Client: A proline directly after two arginines marks the site on my target, a bacterial heme-binding protein. The binder is a nanobody.

Target sequence: MKTKQVITLDDAKRVAAAARAEAAGNHWDVVIAIVDEGGHLKYFEREDAMIGSIEVAIAKAKSALLFRRPSKLWEDKVVAGNSGCLSMPGVLATEGGLPLIIGDDVVGAIGVSGVKSSEDGQVAAAGAKAL

Starting nanobody: QVQLVESGGGSVQAGGSLRLSCAASGSISNFNFMGWFRQAPGKEREGVAALNVDDGSTYYANSVKGRFTVSLDNAKNTVYLQMNSLKPEDTALYYCAAANYKLLDRLSPSLYTYWGQGTQVTVSA

Modelled complex:
Amino acid sequence: MKTKQVITLDDAKRVAAAARAEAAGNHWDVVIAIVDEGGHLKYFEREDAMIGSIEVAIAKAKSALLFRRPSKLWEDKVVAGNSGCLSMPGVLATEGGLPLIIGDDVVGAIGVSGVKSSEDGQVAAAGAKAL
Amino acid sequence: QVQLVESGGGSVQAGGSLRLSCAASGSISNFNFMGWFRQAPGKEREGVAALNVDDGSTYYANSVKGRFTVSLDNAKNTVYLQMNSLKPEDTALYYCAAANYKLLDRLSPSLYTYWGQGTQVTVSA
Repeated sequence: MKTKQVITLDDAKRVAAAARAEAAGNHWDVVIAIVDEGGHLKYFEREDAMIGSIEVAIAKAKSALLFRRPSKLWEDKVVAGNSGCLSMPGVLATEGGLPLIIGDDVVGAIGVSGVKSSEDGQVAAAGAKAL
Repeated sequence: QVQLVESGGGSVQAGGSLRLSCAASGSISNFNFMGWFRQAPGKEREGVAALNVDDGSTYYANSVKGRFTVSLDNAKNTVYLQMNSLKPEDTALYYCAAANYKLLDRLSPSLYTYWGQGTQVTVSA
């Protein structure tokens, strides 16, 4: 059997607070979603972001967890003409999802949606850095 | 807007050494990883070396282990690649790159966000 670290609610709150601060500093309305190591929702917040961003933010987080990579990877492949990755279950091919990493372990993921995908990614990166 | 500028490329005979520099326009403490990548004619861009900005951990491609050293000078806001015992197969355009998030696959070019324009390294037999 292996031992693994898991994020706590306090860890998720710290990550979310940093993401929220980045969004607020830019006057961006976003959804922030954080999933645990099993891909289950750990933390969610939305103030005034459009409702379409709710499931997108969650899906970005799940995609980053499933593939252990930023969701931007898939966006870049599509832009380069490799749209075949869209057929893989769980891919969300839009920037804004990042794995949350301690050492060599993915302990969760953050997903952000509500503004341009690069801006969503900026918010997610600010959150992930605070882990 | 982040800019990365490589320098220190040139021509050298096999067995020689070169030191590449990558100067960042913003503070490199805003990044989590910085890395060196290379692309030989007709080949895909490949990872050479990477450095975790926060803890100083380093990562190397098997083909360069023991010959190349990546390092960071926070005071000069610069990342270096010391290349020793150079071989003709090290001939390539060398790029500096950065990511503002943590990575598992630290030598994968597709996971880095910011890129320099490259500096040429040519190693003659």

How do they meet?

Consultant: Mostly through the nanobody's CDR3 loop. With each chain numbered sequentially, not by an antibody scheme, binder Tyr101 rests on target Pro70 and Leu98, while binder Leu104, Arg106 and Leu111 contact neighbouring patches. Every structure and verdict here comes from computation, not from experiment.

Client: The starting design is the current lead, then. What do the binder mutations Asn100Val and Leu104Ser do in the first trial?

Consultant: The variant is far inferior by the score. Asn100 only grazes target Ala125, but Leu104 nestles among target Arg68, Ile101, Asp104 and Val106. A small, polar serine would probably leave that patch uncovered, though the variant has no reliable pose to confirm it.

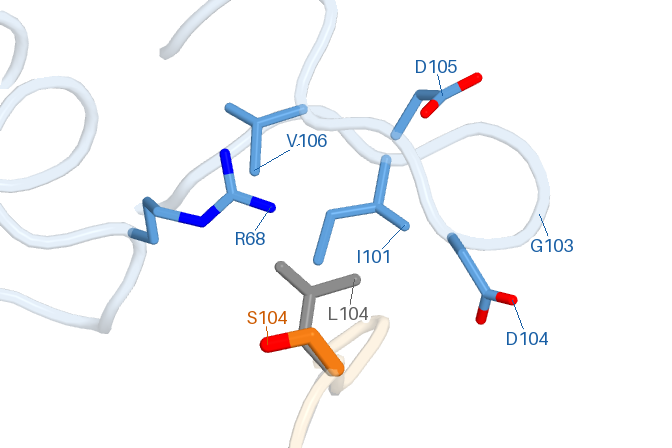
Leu104Ser, with the variant overlaid on the earlier pose, near target Arg68, Ile101 and Val106; the old side chain is gray, the new one orange and target residues blue. In every panel, a dashed line is a polar contact in that particular model; the text goes by what most predictions agree on, which may be fewer bonds.

Client: What about Asp105Gly with Arg106Trp?

Consultant: Far inferior by the score, with no dependable placement. Binder Arg106 forms a salt bridge with target Asp104 and a hydrogen bond to the backbone of target Gly103. Tryptophan cannot supply that charge. Binder Asp105 hardly reaches target Arg69, but glycine there might also loosen the loop.

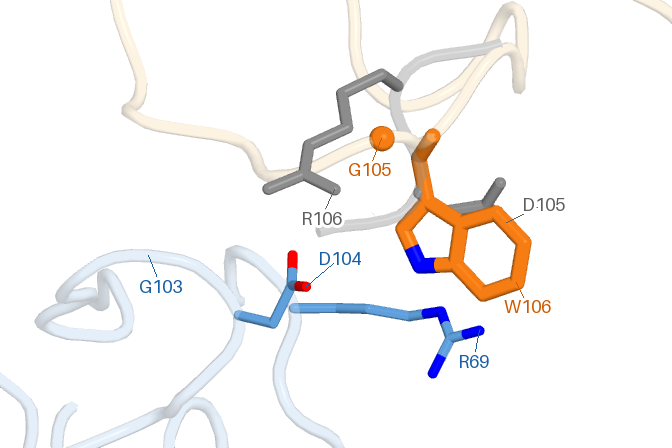
Arg106Trp and Asp105Gly, overlaid on the earlier pose, beside target Arg69, Gly103 and Asp104.

Client: And Tyr101Asp with Leu104Phe?

Consultant: By the score this pair is much inferior, and its pose is uncertain. Aspartate puts a charge where the ring covers target Pro70 and Leu98, while phenylalanine adds bulk near target Arg68. Either could be responsible.

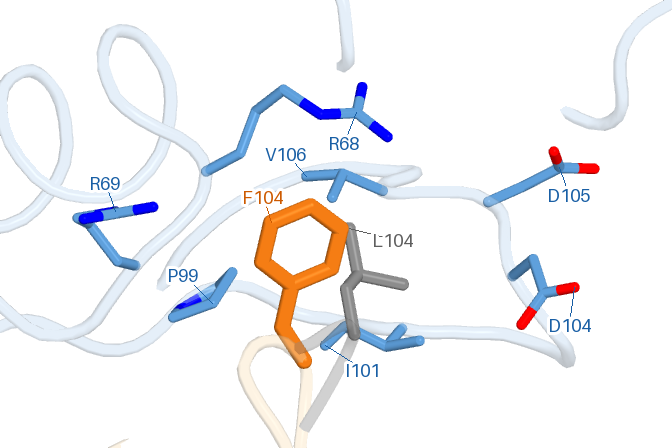
Leu104Phe among target Arg68, Ile101, Asp104 and Val106.

Client: How does Asp105Glu with Thr113Asp fare?

Consultant: It is superior by the score and becomes the current lead. One carbon longer than aspartate, binder Glu105 turns a faint contact with target Arg69 into a salt bridge. Binder Asp113 pairs with target Lys72, where threonine had no lasting contact, although it also approaches the like-charged target Asp76. Both acids plausibly help on this basic stretch.

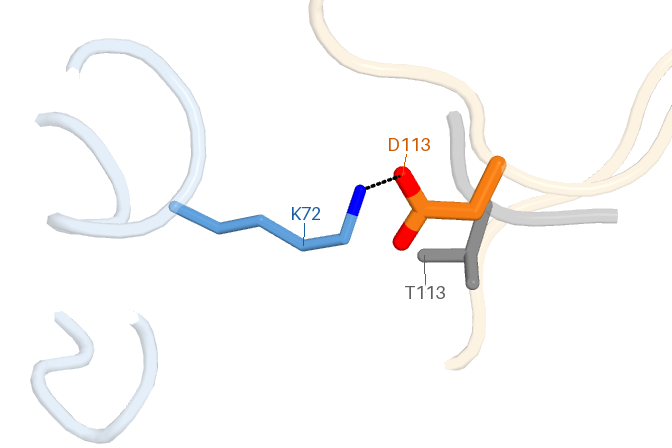
Thr113Asp beside target Lys72.

Client: Next, Phe33Thr and Ser110Glu?

Consultant: The result is superior by the score, so both join the current lead. Binder Ser110 only brushes target Leu73, whereas Glu110 lies against it and forms a salt bridge with Lys77 on the same helix. That is the visible gain. Position 33, in CDR1, has no stable target contact either way, though an indirect effect is possible.

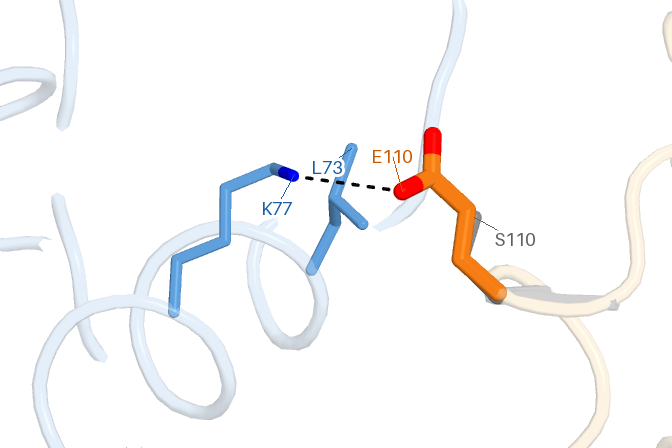
Ser110Glu with target Leu73 and Lys77.

Client: What happens with Asn100His and Glu110Gly?

Consultant: That variant is inferior by the score. Gly110 gives up the bridge to target Lys77 and most of the contact with Leu73, and His100 finds no steady partner. Binder Tyr101 gains a hydrogen bond to target Glu95 and packing on Gly121 and Ala125, but apparently not enough to compensate.

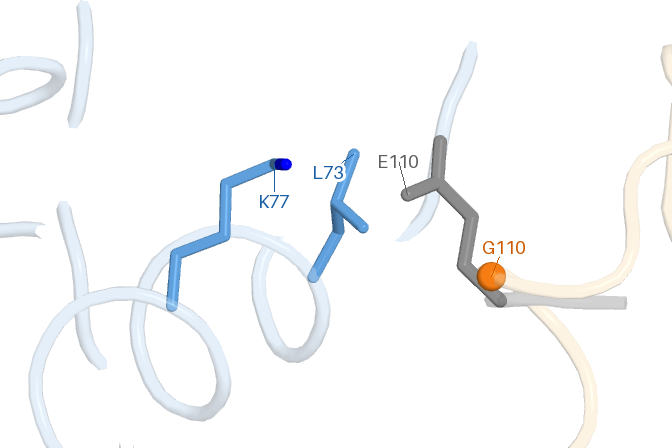
Glu110Gly next to target Leu73 and Lys77.

Client: And Asn32Ala with Asn100Lys?

Consultant: This design is superior by the score and takes over as the current lead. Where asparagine scarcely met the target, binder Lys100 lays its chain along target Lys72 and forms a salt bridge with Glu95. Binder Tyr101 now hydrogen-bonds to Glu95 too, and packs against it and Gly121. Ala32 merely drops a marginal contact with target Lys129. The network around Glu95 seems the likelier cause, though the mutations are not separated.

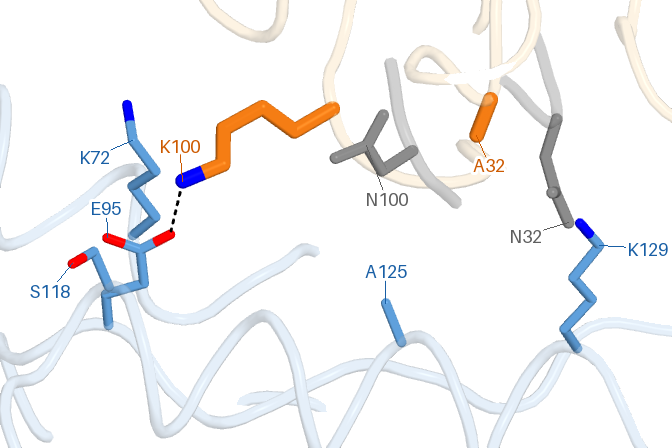
Asn100Lys and Asn32Ala with target Lys72, Glu95, Ala125 and Lys129.

Client: What does Tyr101Phe with Glu110Gly give?

Consultant: A design far inferior by the score. Phe101 still covers target Pro70, Leu98 and Ala125 and touches Lys72, but it has no hydroxyl for Glu95 and loses Gly121. Gly110 again forfeits the bridge to target Lys77. Two separate polar anchors go at once, which may explain the size of the drop.

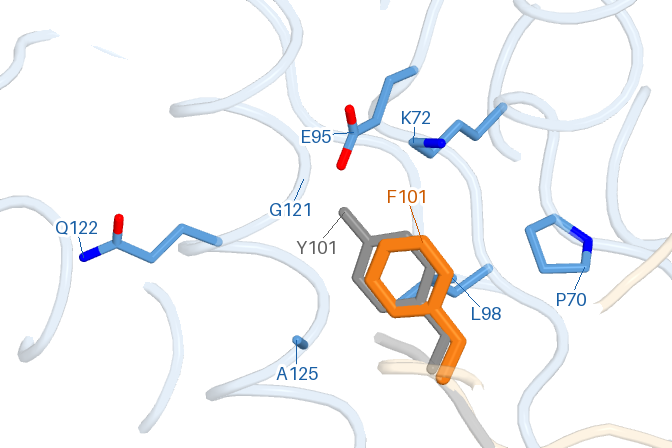
Tyr101Phe among target Pro70, Lys72, Glu95 and Leu98.

Client: Suppose Tyr101Phe comes with Lys100Arg instead?

Consultant: That too is far inferior by the score. Arg100 keeps the bridge to target Glu95 but not the packing on Lys72, and Phe101 retains only Pro70 and Leu98. Binder Leu103 slips off target Pro70, and binder Leu111 off target Arg69, while binder Ser29 gains a backbone hydrogen bond to target Lys129. The loop seems to sit less snugly despite keeping its charge.

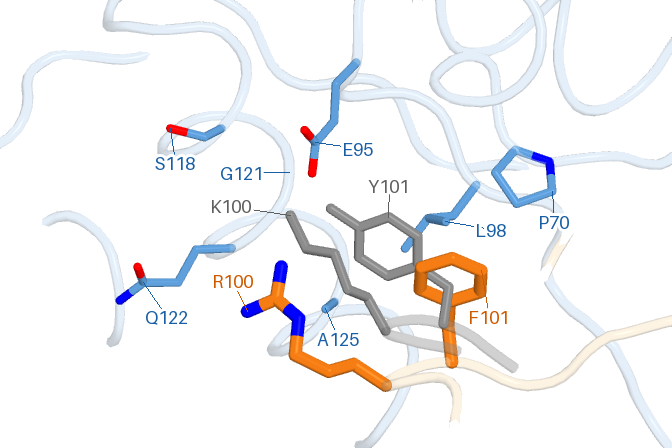
Tyr101Phe and Lys100Arg near target Pro70, Glu95 and Leu98.

Client: How about Leu103Glu and Leu104Phe?

Consultant: The score rates them far inferior, and no trustworthy pose emerges. In the current lead, binder Leu103 rests on target Pro70, and binder Leu104 on target Arg68 and Asp104. A charge may suit the proline poorly, or the rigid ring may not fit. Both variants with Phe104 lack a reliable pose, but each has a second mutation.

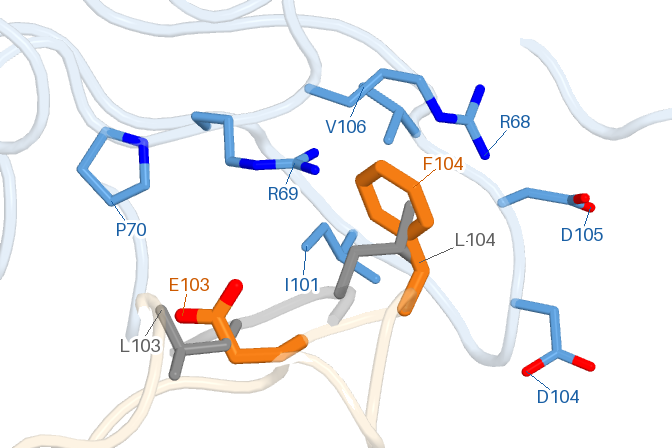
Leu104Phe and Leu103Glu by target Arg68, Pro70 and Asp104.

Client: And Leu104His with Leu111Ala?

Consultant: Inferior by the score. His104 keeps contact with target Arg68, reaches Val106 and hydrogen-bonds to the backbone of target Asp104. Ala111, however, is too short to replace leucine's packing on target Arg69 and Leu73. That lost cover is the clearer cost, though histidine may contribute.

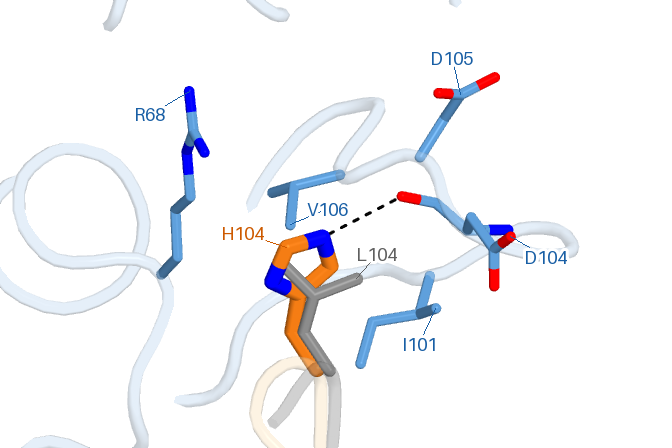
Leu104His with target Arg68, Asp104 and Val106.

Client: What comes of Tyr59Phe with Tyr101Phe?

Consultant: Removing the two hydroxyls leaves the design inferior by the score. Binder Tyr59, in CDR2, has only a glancing contact with target Asp104, which phenylalanine loses. Phe101 keeps all of tyrosine's packing partners and adds target Lys72, but cannot hydrogen-bond to Glu95. This suggests the bond matters in itself, although position 59 could share the cost.

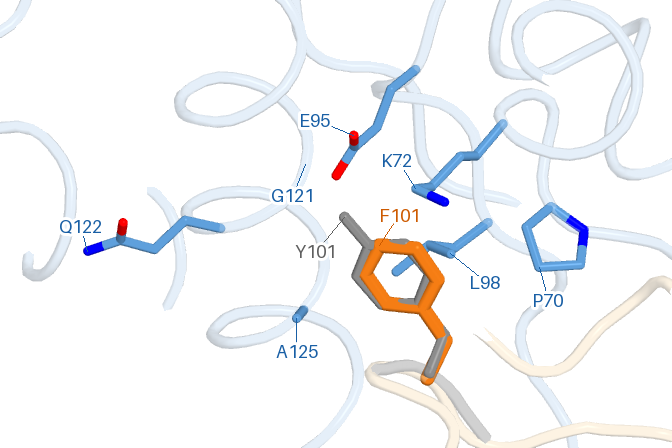
Tyr101Phe against target Pro70, Glu95, Leu98 and Ala125.

Client: What about Glu110Leu and Leu111Arg?

Consultant: The variant comes out far inferior by the score and cannot be placed with confidence. Leucine at 110 has no charge to offer target Lys77. Arginine at 111 would bring a positive charge to where leucine lies on target Arg69 and Leu73, so repulsion is a reasonable guess.

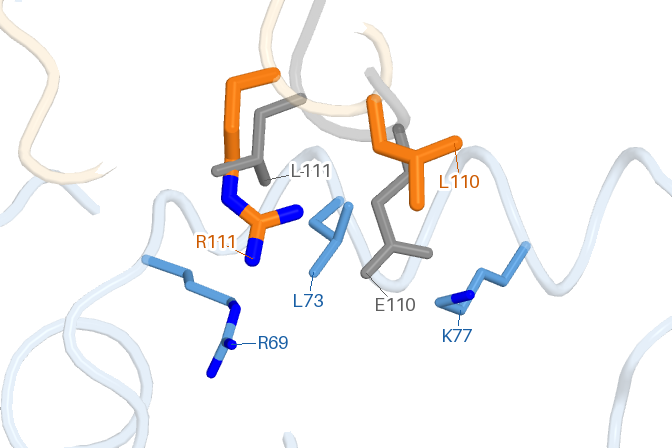
Leu111Arg and Glu110Leu near target Arg69, Leu73 and Lys77.

Client: And Tyr101Asn with Leu103Ile?

Consultant: By the score, it is inferior by a wide margin. Asn101 touches only target Leu98, and Ile103 leaves target Pro70 for a slight brush with target Ile101. The bridges from binder Lys100 to target Glu95 and from binder Asp113 to target Lys72 also disappear. Packing around the proline may help hold those charges in position.

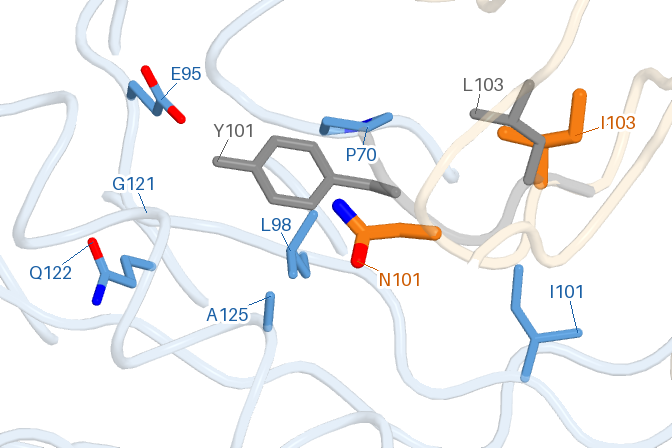
Tyr101Asn and Leu103Ile around target Pro70, Leu98 and Ile101.

Client: How do Leu104Arg and Leu111Tyr do?

Consultant: They are much inferior by the score. Arg104 packs on target Asp104 and Val106 and bonds to the backbone of the former, but sits near the like-charged Arg68. Tyr111 keeps leucine's partners and adds a hydrogen bond to target Arg69, and binder Tyr101 picks up target Lys72. Meanwhile binder Glu105 loses its bridge to Arg69, and binder Lys102 and Glu110 lose their packing on target Ile101 and Leu73, respectively. Repulsion and crowding probably outweigh the new bonds.

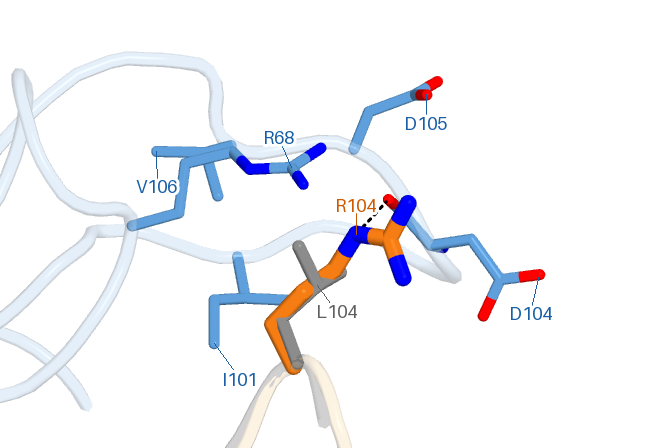
Leu104Arg beside target Arg68, Asp104 and Val106.

Client: What is the effect of Tyr101Trp with Asp113Gly?

Consultant: The design is far inferior by the score. Trp101 covers target Pro70, Lys72 and Leu98, but loses Glu95, Gly121 and Ala125, so the larger ring has fewer partners. Gly113 escapes the nearby charge of target Asp76 at the price of the Lys72 bridge. Binder Lys100 also loses its bridge, leaving target Glu95 without either polar partner.

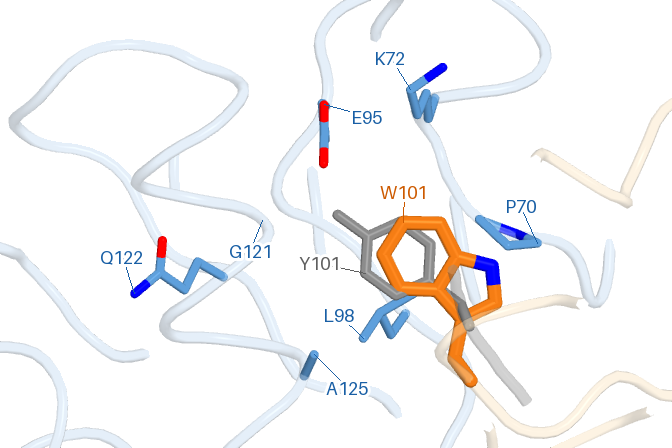
Tyr101Trp among target Pro70, Lys72, Glu95 and Leu98.

Client: And Tyr101Leu with Glu110Gln?

Consultant: Far inferior by the score, with no credible pose. Leucine lacks the flat ring and the hydroxyl that reaches target Glu95. Glutamine has glutamate's length but cannot form a salt bridge with target Lys77. Hydrophobicity at one position and shape at the other seem insufficient together.

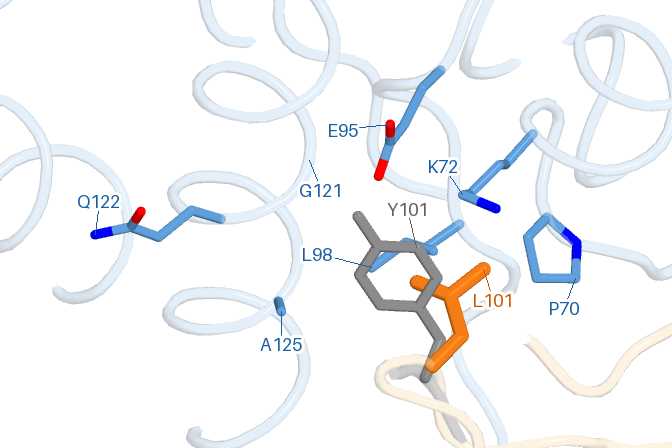
Tyr101Leu, overlaid on the earlier pose, near target Pro70, Glu95 and Leu98.

Client: What about Lys100Ile with Leu103Asn?

Consultant: The score marks it as inferior. Ile100 still packs on target Lys72 but cannot pair with Glu95, while Asn103 stays on target Pro70 with a more polar side chain. Binder Leu104 trades target Arg68 for Ile101 and Val106, and binder Tyr101 gains target Lys72. The missing salt bridge is a likely cost, though not an isolated one.

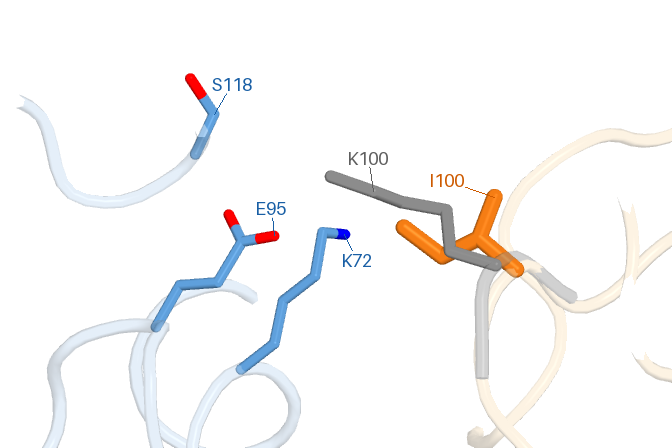
Lys100Ile with target Lys72, Glu95 and Ser118.

Client: Which design is best overall?

Consultant: The current lead, which carries Asn32Ala, Phe33Thr, Asn100Lys, Asp105Glu, Ser110Glu and Thr113Asp. It is far superior to the start by the score, and its interface is predicted with confidence.

Final nanobody: QVQLVESGGGSVQAGGSLRLSCAASGSISNFATMGWFRQAPGKEREGVAALNVDDGSTYYANSVKGRFTVSLDNAKNTVYLQMNSLKPEDTALYYCAAAKYKLLERLSPELYDYWGQGTQVTVSA

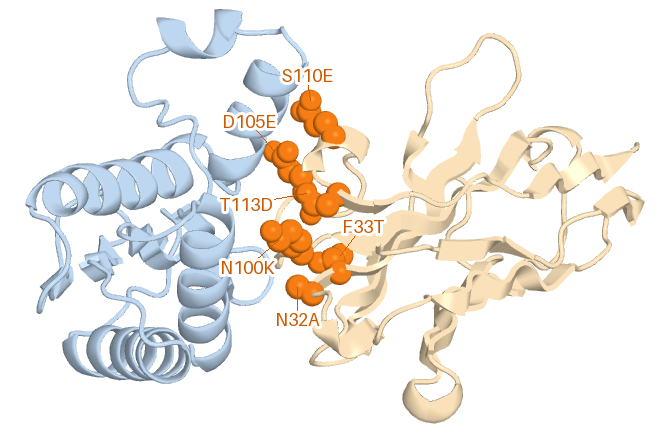
The whole final complex, with the target pale blue, the binder pale orange and side chains that differ from the start as orange spheres.

Client: So what does this target want from a binder?

Consultant: The predictions favor a CDR3 that combines close packing with matched charges. At its centre is binder Tyr101, with its ring on target Pro70, Leu98, Gly121 and Ala125 and its hydroxyl bonded to Glu95. Binder Lys100 pairs with that same glutamate.

Around them, the predictions favor acids at binder positions 105, 110 and 113, facing target Arg69, Lys77 and Lys72 respectively, and binder Arg106 facing target Asp104. Leucines suit binder position 103 on target Pro70, position 104 on Arg68, and position 111 on Arg69 and Leu73.

They argue against replacing Tyr101, even with another aromatic residue, against removing the paired charges, and against making those leucines much smaller or bulkier. Positive side chains beside target Arg68 and Arg69 also look unfavorable. Because the mutations all come in pairs, these preferences for individual positions remain inferences.